# Reshaping a minibinder against a bacterial acetyltransferase

An arginine stands out in the largely hydrophobic site considered here, offering the binder both its backbone for strand pairing and its charge for a salt bridge. It belongs to the target, the [ribosomal protein bS18]-alanine N-acetyltransferase of Novosphingopyxis. All structures and binding outcomes below are computed predictions, and none comes from an experiment.

Target sequence: MEIIEKSFPAEFGEAWNARQLESMLALPSVDTLLARQDHRLSGFAISRRIFDECELLLIAVDPEFRRMGVGGLLLEHMISQSRDALVAKVFLEMREGNIAQALYSKFGFKPIGRRAQYYRGNDGECHDAVTLAVIL

Starting binder, 72 residues: GFTVYRLEVDESQFDPEDDEDLQVRLEEDYTPAERLVILAHAAILLASRGRYSPERVRRTVERAQAAFADAQ

Modelled complex:
């Protein structure tokens, strides 16, 4: 079972397109959480805080550790840290159909915007972008 | 079980002087996968401070992703 092919699913690669990188040009603080079991990285999350808002930029879980609660643990820690820092809102942008939507909903994220055909996959397919947010 | 840690790196470990690529000094005990994450964090941080263009950040992240795939 090749971890290489499962470490960064295509949707995570699409999350790093040029348009998303441009949104990172403001003067924010950047925070990264790592999840490990033993000596192996099982997942990570990178977020950016600007003023009183936090954007989850990337969350990834190693396919070998999927369905073991790693994504939820990362989100729980990120949200807890955001509350402690008096962040008012956490938001993220995802491709429509991203399986992580169920996880985000569990933590109270709700849709607040949509952009038609915002993402273009490596195979030429276009997908809507959905912005989700949770008020803290 | 799983343990969650906050990434703690000294920004002086990020060398933006390389014209084409971000250079990062890393402790020897980081795994290849962890090194990929550190590179992504560093690129985003430098771009957030106006020290990298969006295109340079994208290239750095793409190279790190490719290296991660090879390291796994």
């Amino acid at each position: 079972m090749e971890i290489i092919e499962k470490s960064f699913p295509a949707e995570f690669g699409e999350a790093w397109n040029a348009r998303q990188l441009e949104s990172m040009l403001a003067l924010p603080s950047v925070d990264t959480l790592l999840a490990r079991q033993d000596h192996r990285l099982s997942g990570f999350a990178i977020s950016r805080r600007i003023f009183d808002e936090c954007e989850l930029l990337l969350i990834a879980v190693d396919p070998e550790f999927r369905r073991m609660g790693v994504g939820g643990l990362l989100l729980e820690h990120m949200i807890s840290q955001s509350r402690d820092a008096l962040v008012a809102k956490v938001f993220l942008e995802m491709r429509e159909g991203n399986i992580a939507q169920a996880l985000y909903s569990k933590f109270g994220f709700k849709p607040i915007g949509r952009r038609a055909q915002y993402y273009r996959g490596n195979d030429g397919e276009c997908h809507d972008a959905v912005t989700l947010a949770v008020i803290l | 079980g799983f343990t969650v840690y906050r990434l703690e790196v000294d920004e002086s470990q990020f060398d933006p002087e390389d014209d084409e690529d971000l250079q990062v000094r890393l402790e020897e005990d980081y795994t290849p996968a962890e090194r990929l994450v550190i590179l992504a964090h560093a690129a985003i941080l430098l771009a957030s401070r106006g020290r990298y263009s969006p295109e340079r950040v994208r290239r750095t992240v793409e190279r790190a992703q490719a290296a991660f795939a090879d390291a796994q």

The binder's short strand pairs with the target's sheet, with binder T3, Y5 and L7 making backbone hydrogen bonds to target R36 (that arginine), L34 and T32. Binder F2 nestles among target F65, M68 and V70. On the binder's first helix, E34 forms the salt bridge with target R36, V37 covers target L34 and F44, and I44 meets target V30 and I46.

Each step modifies the working design, meaning the best one so far.

## Step 1: L7E/V57Y

With L7E/V57Y, predicted affinity is about the same. Binder E7, just past the strand, keeps the backbone hydrogen bond to target T32, a bond that needs no particular side chain. Binder position 57, on the second helix, has no lasting target contact as valine or tyrosine. Neither substitution is kept.

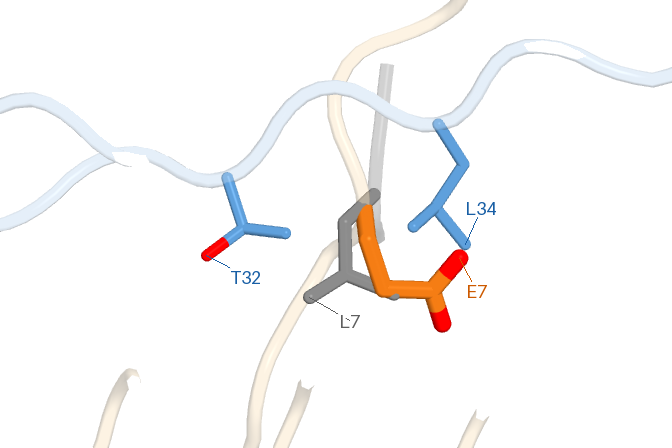
L7E beside target T32 and L34, with the old side chain gray, the new one orange and target residues blue. In every panel, a dashed line is a polar contact in that particular model; some don't hold up in repeat predictions, and the text doesn't count them.

## Step 2: Y5L/V37I

Y5L/V37I leaves computed binding essentially level. Binder L5 still pairs with the backbone of target L34, and binder I37 covers target L34 and F44 as valine does. The extra carbon seems tolerated in this setting, but the working design stays as it is.

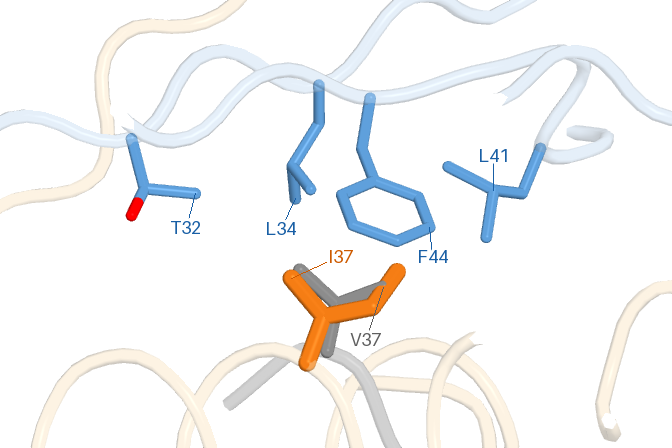
V37I with target L34 and F44.

## Step 3: V37W/A47Y

The V37W/A47Y variant is predicted to bind far worse, and it cannot be placed reliably on the target. Binder A47 has no steady contact to lose, whereas V37 lies directly against target L34 and F44. Tryptophan may be too bulky there, though its effect is not isolated.

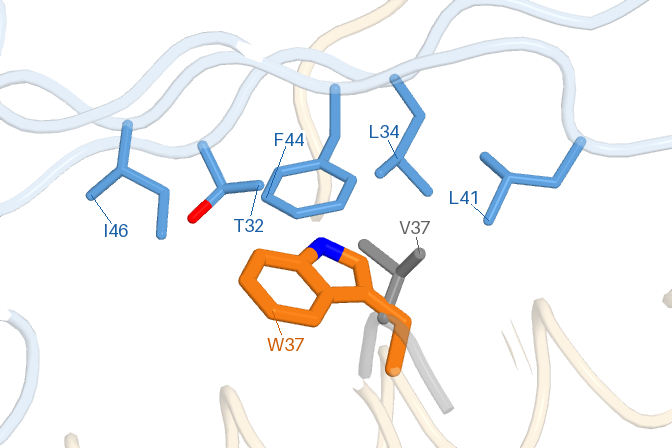
V37W among target L34, F44 and I46.

## Step 4: S48N/R49L

Predicted affinity falls with S48N/R49L. On the binder's first helix, N48 stays against target P28 and adds a hydrogen bond to target R48, while L49 loses the arginine's faint contact with target L27. The binder also moves, so the new bond may come at a cost to the overall fit.

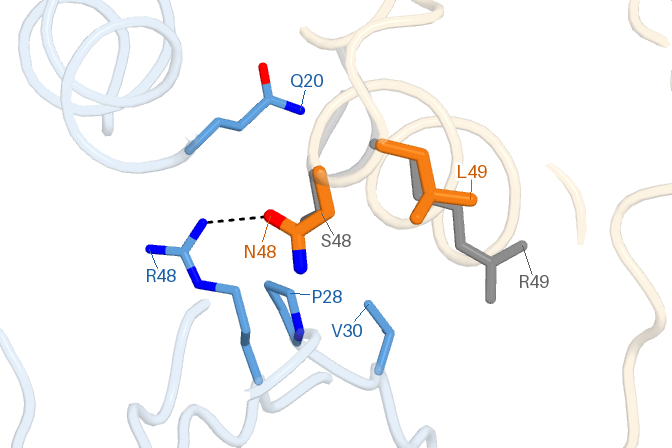
S48N/R49L near target P28 and R48, with the old binder overlaid on the new placement.

## Step 5: L36I/Q72M

L36I/Q72M makes little difference to predicted binding and is not retained. Neither leucine nor isoleucine at binder position 36 holds a target contact, and the terminal methionine only grazes target E64. Hydrophobic side chains presumably offer little without a surface to cover.

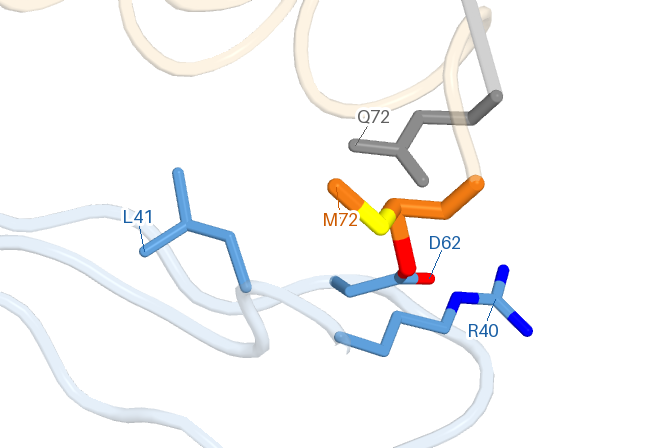
Q72M with target R40, L41 and D62, the old binder superimposed on the new placement.

## Step 6: T3Y/V37T

T3Y/V37T brings a large predicted loss, and no dependable arrangement of the complex emerges. Threonine has valine's shape but would put a hydroxyl against hydrophobic target L34 and F44. Tyrosine at binder position 3 might also disturb strand pairing with target R36.

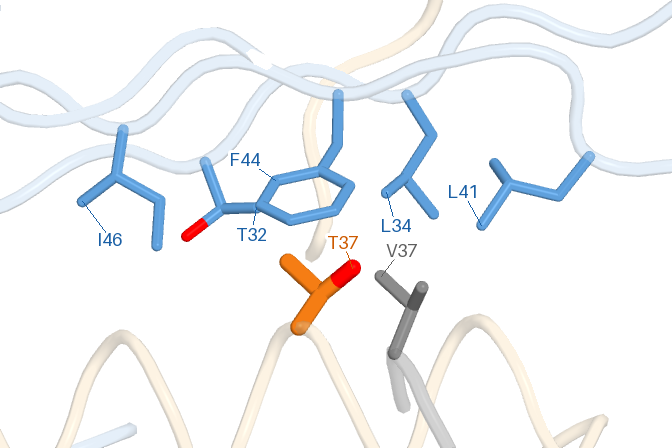
V37T with target L34, L41 and F44.

## Step 7: R6N/H41R

Computed binding goes down sharply with R6N/H41R, leaving the binder's location uncertain. Asparagine cannot reproduce the salt bridge from binder R6 to target D31. Binder H41 fits against target V30, D31 and T32 and hydrogen-bonds to T32, an arrangement that a long, flexible arginine may not match.

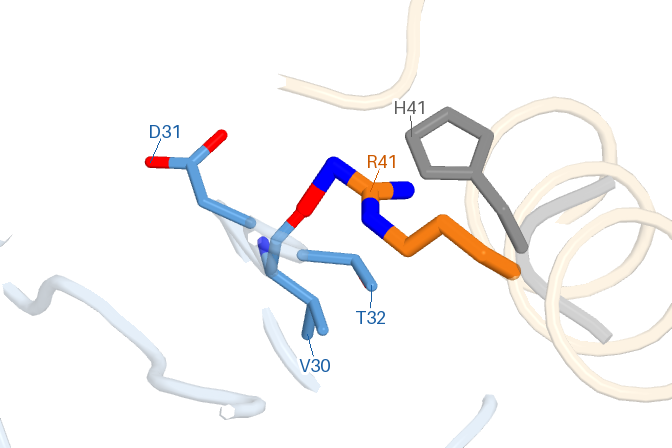
H41R beside target V30, D31 and T32.

## Step 8: F2Y/V37T/R49H

F2Y/V37T/R49H is predicted to bind much more weakly, with no trustworthy placement. Binder Y2 would bring a hydroxyl toward target F65, M68 and V70, while H49 replaces a marginal contact. V37T is shared with step 6, which casts suspicion on polarity at that position without proving it responsible.

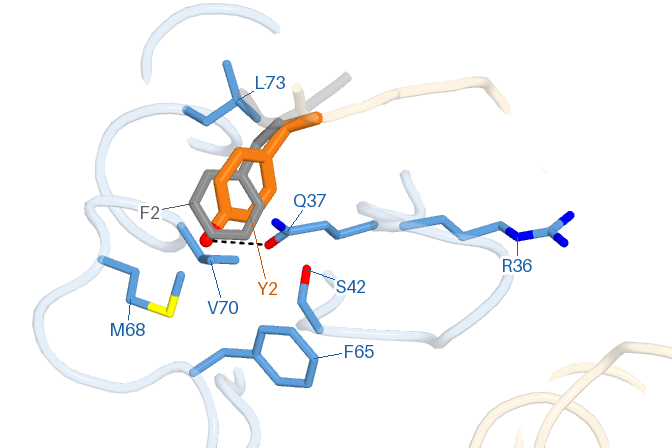
F2Y among target Q37, F65, M68 and V70.

## Step 9: L7V/I44Y

Predicted affinity rises with L7V/I44Y. Binder Y44 keeps isoleucine's contacts with target V30 and I46 and extends to target L57, suggesting that the longer aromatic side chain covers this hydrophobic patch more fully. Binder V7 preserves the backbone bond to target T32 and also touches target L34. Either could contribute, and both enter the working design.

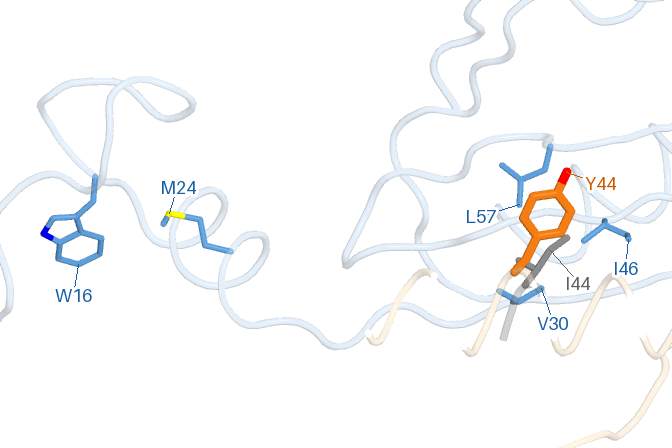
I44Y with target V30, I46 and L57.

## Step 10: G1Y/E34Y

G1Y/E34Y gives a predicted loss. Binder Y34 still touches target L34 but gives up glutamate's salt bridge to target R36 and its contact with target L41. At the binder's tip, Y1 skims the target much as glycine does. The missing charge pair is a plausible cause.

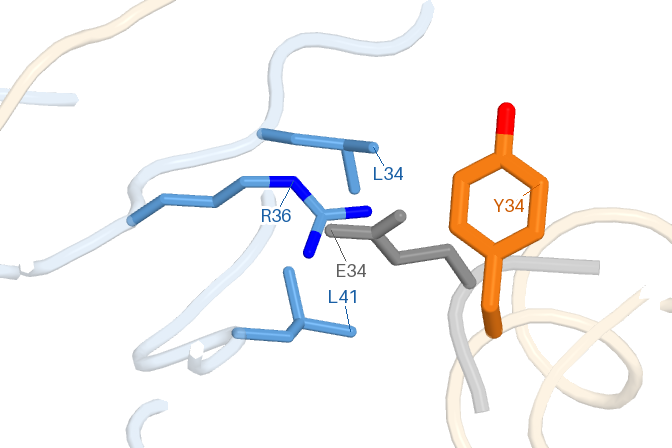
E34Y beside target L34, R36 and L41.

## Step 11: Y5R/A33W/Y44N

With Y5R/A33W/Y44N, predicted affinity falls steeply. The binder moves, and its small, polar N44 leaves target V30, I46 and L57 for L25 and A26. Binder R5 keeps the strand pairing but loses tyrosine's other contacts with target L34 and R36. Binder W33 gains contact with target L41 and F44, apparently too little to compensate.

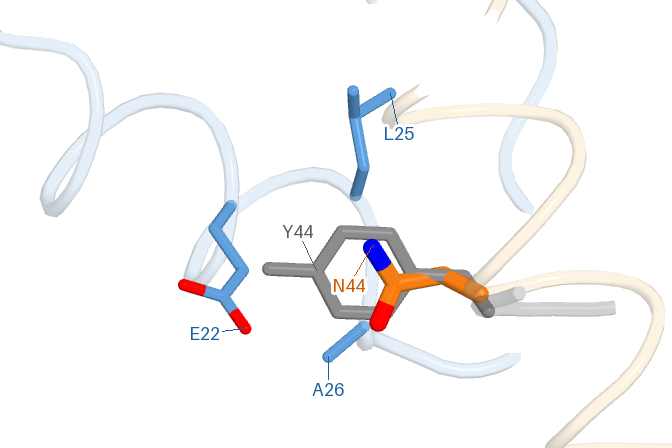
Y44N near target E22, L25 and A26, with the old binder overlaid on the new placement.

## Step 12: Y5F/V7L/L36F

Y5F/V7L/L36F is predicted to bind more tightly and becomes the working design. Binder F36 reaches target M1, I3 and F44, a hydrophobic surface that neither leucine nor isoleucine engages steadily from this position. Binder F5 loses tyrosine's hydrogen bond to target R36 but keeps its ring against target L34 and R36, and V7L restores the original leucine.

The binder settles differently, with its Y44 now hydrogen-bonding to the backbone of target S7 and L57 and lying among target F8, F12, V30, I46, L57 and L58. The new ring at binder position 36 is an appealing explanation, but the substitutions arrive together.

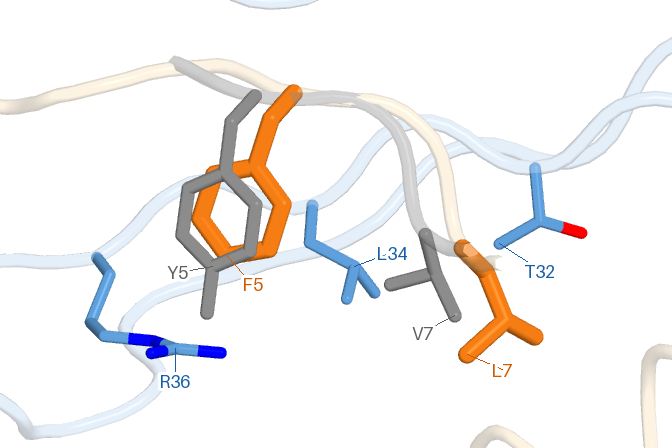
Y5F and V7L along target T32, L34 and R36.

## Step 13: A33L/V37I/S48R

Computed binding goes down with A33L/V37I/S48R. Each larger side chain finds new partners: binder L33 meets target F8 and W16, I37 meets target L21 and L25, and R48 hydrogen-bonds to the backbone of target A26 and L27. However, the binder is displaced and its F36 leaves target M1 and I3, which may outweigh those additions.

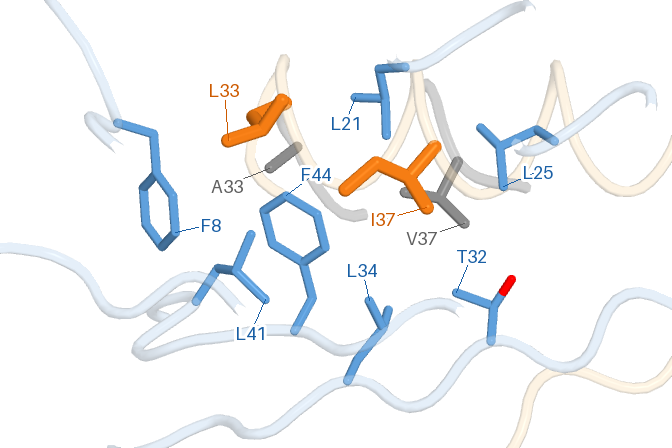
V37I and A33L with target F8, L21, L25 and L41, the old binder superimposed on the new placement.

## Step 14: V37I/A47E

V37I/A47E is predicted to bind far worse. In the working design, binder A47 rests on target F12, and glutamate loses this contact, perhaps because its charge suits the aromatic surface poorly. Binder I37 keeps valine's partners, but the binder moves and its F36 parts from target I3 and F44.

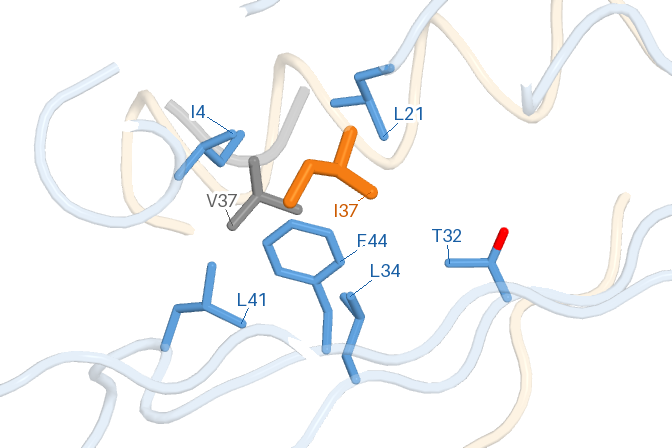
V37I among target L21, L34 and F44.

## Step 15: F5Y/F36L/Y44L

F5Y/F36L/Y44L produces a large predicted loss. Binder Y5 regains its hydrogen bond to target R36, but L36 has no stable partner, and L44 retains only target I46 and L57, without tyrosine's hydrogen bonds. The variant amounts to the starting design with leucine at position 44, and it suggests that leucines lack the reach of the helix's aromatic rings.

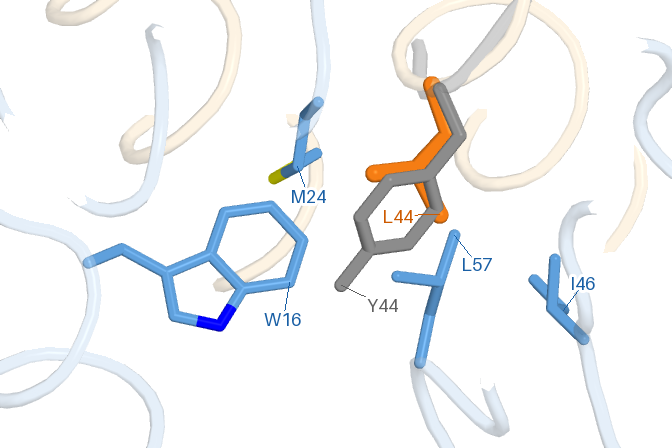
Y44L near target I46 and L57, with the old binder overlaid on the new placement.

## Step 16: R49V/Q65R

Predicted affinity drops markedly with R49V/Q65R. On the second helix, binder Q65 lies against target I3, whereas R65 pairs with target E22 in a rearranged complex where binder F36 loses target I3 and F44. The salt bridge may favor a poorer orientation. Binder position 49 has no steady partner either way, so contacts leave its role unexplained.

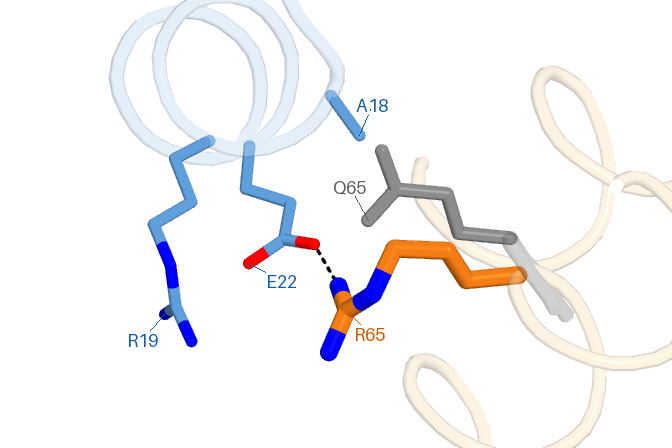
Q65R with target A18, R19 and E22, the old binder superimposed on the new placement.

## Step 17: G1V/F2H/R58Q

G1V/F2H/R58Q is predicted to bind much more weakly, and the complex has no reliable geometry. Histidine is smaller and more polar than binder F2, probably a poor match for target F65, M68, V70 and L73. Binder R58 also touches target F8, and valine restricts the backbone more than G1 does, so the cause may be shared.

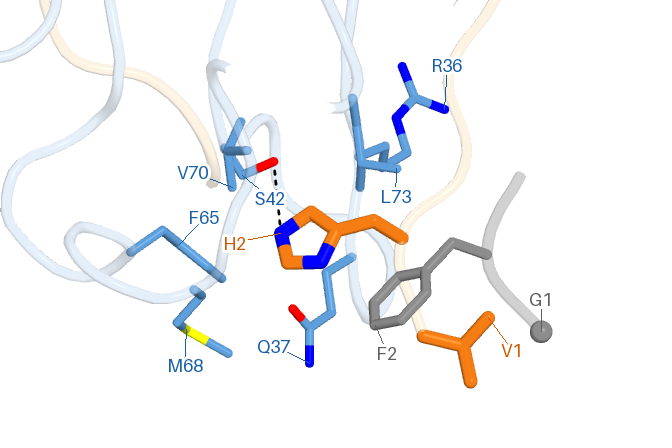
F2H and G1V near target Q37, F65, M68 and V70.

## Step 18: F5L/V37I/A47E

With F5L/V37I/A47E, computed binding goes down. Binder L5 keeps the strand pairing but loses the ring's contacts with target L34 and R36. Binder I37 holds its partners, while E47 leaves target F12 and the displaced F36 leaves target M1 and I3. The loss is milder than in step 14, which lacks only F5L, and the contacts do not explain why.

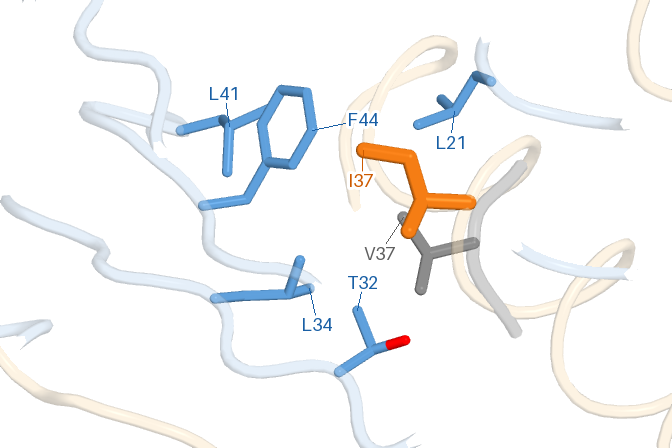
V37I near target L34 and F44, with the old binder overlaid on the new placement.

## Step 19: V37I/A69E

V37I/A69E lowers predicted affinity greatly. Binder E69, on the second helix, gains a hydrogen bond to the backbone of target M1 and touches target I3. As the binder repositions, however, its I37 loses target L34, F36 loses target F44, and Y44 loses its bond to target S7. Though tolerated in step 2, isoleucine at position 37 may suit the newer fit less well, but it is never tested alone.

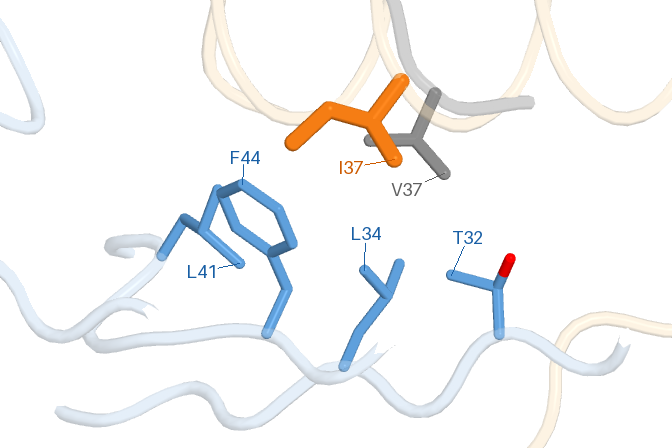
V37I with target T32, L34, L41 and F44, the old binder superimposed on the new placement.

## What this target wants from a binder

The best design comes from step 12 and differs from the start by Y5F/L36F/I44Y. It is predicted to bind far better than the starting binder, with a confidently modelled interface.

Final sequence: GFTVFRLEVDESQFDPEDDEDLQVRLEEDYTPAERFVILAHAAYLLASRGRYSPERVRRTVERAQAAFADAQ

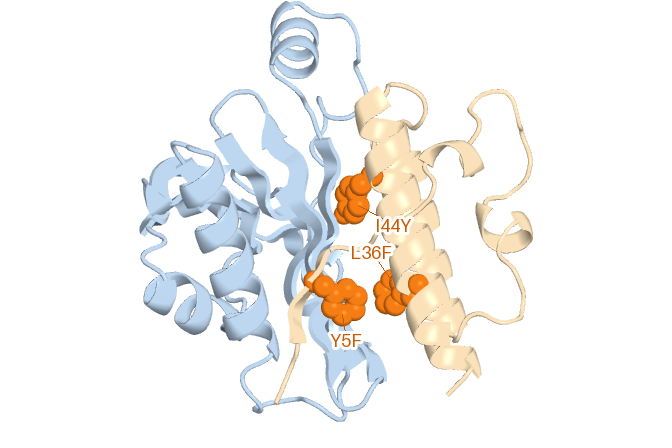
The whole final complex, with the target pale blue, the binder pale orange and side chains that differ from the start as orange spheres.

The predictions favor a binder strand paired with target T32, L34 and R36, preceded by a nonpolar ring, binder F2, among target F65, M68, V70 and L73. Binder positions 5 and 7 keep that pairing with several different side chains. Nearby, the best design retains the salt bridge from binder R6 to target D31 and the hydrogen bond from binder H41 to target T32.

On the first helix, they favor aromatic reach beside small nonpolar residues. Binder F36 spans target M1, I3 and F44, while binder Y44 combines broad hydrophobic contact with hydrogen bonds to the target's backbone. Compact V37 and A47 complete this face of the binder, and its second helix lies along target M1, I3, K6 and F8. Because substitutions come in groups, these individual preferences remain inferences.

The predictions argue against added polarity at binder positions 2, 37 and 47, much more bulk at 37, and smaller side chains at 36 and 44. They also disfavor new hydrogen bonds or salt bridges that come with pulling binder F36 or Y44 away from its partners.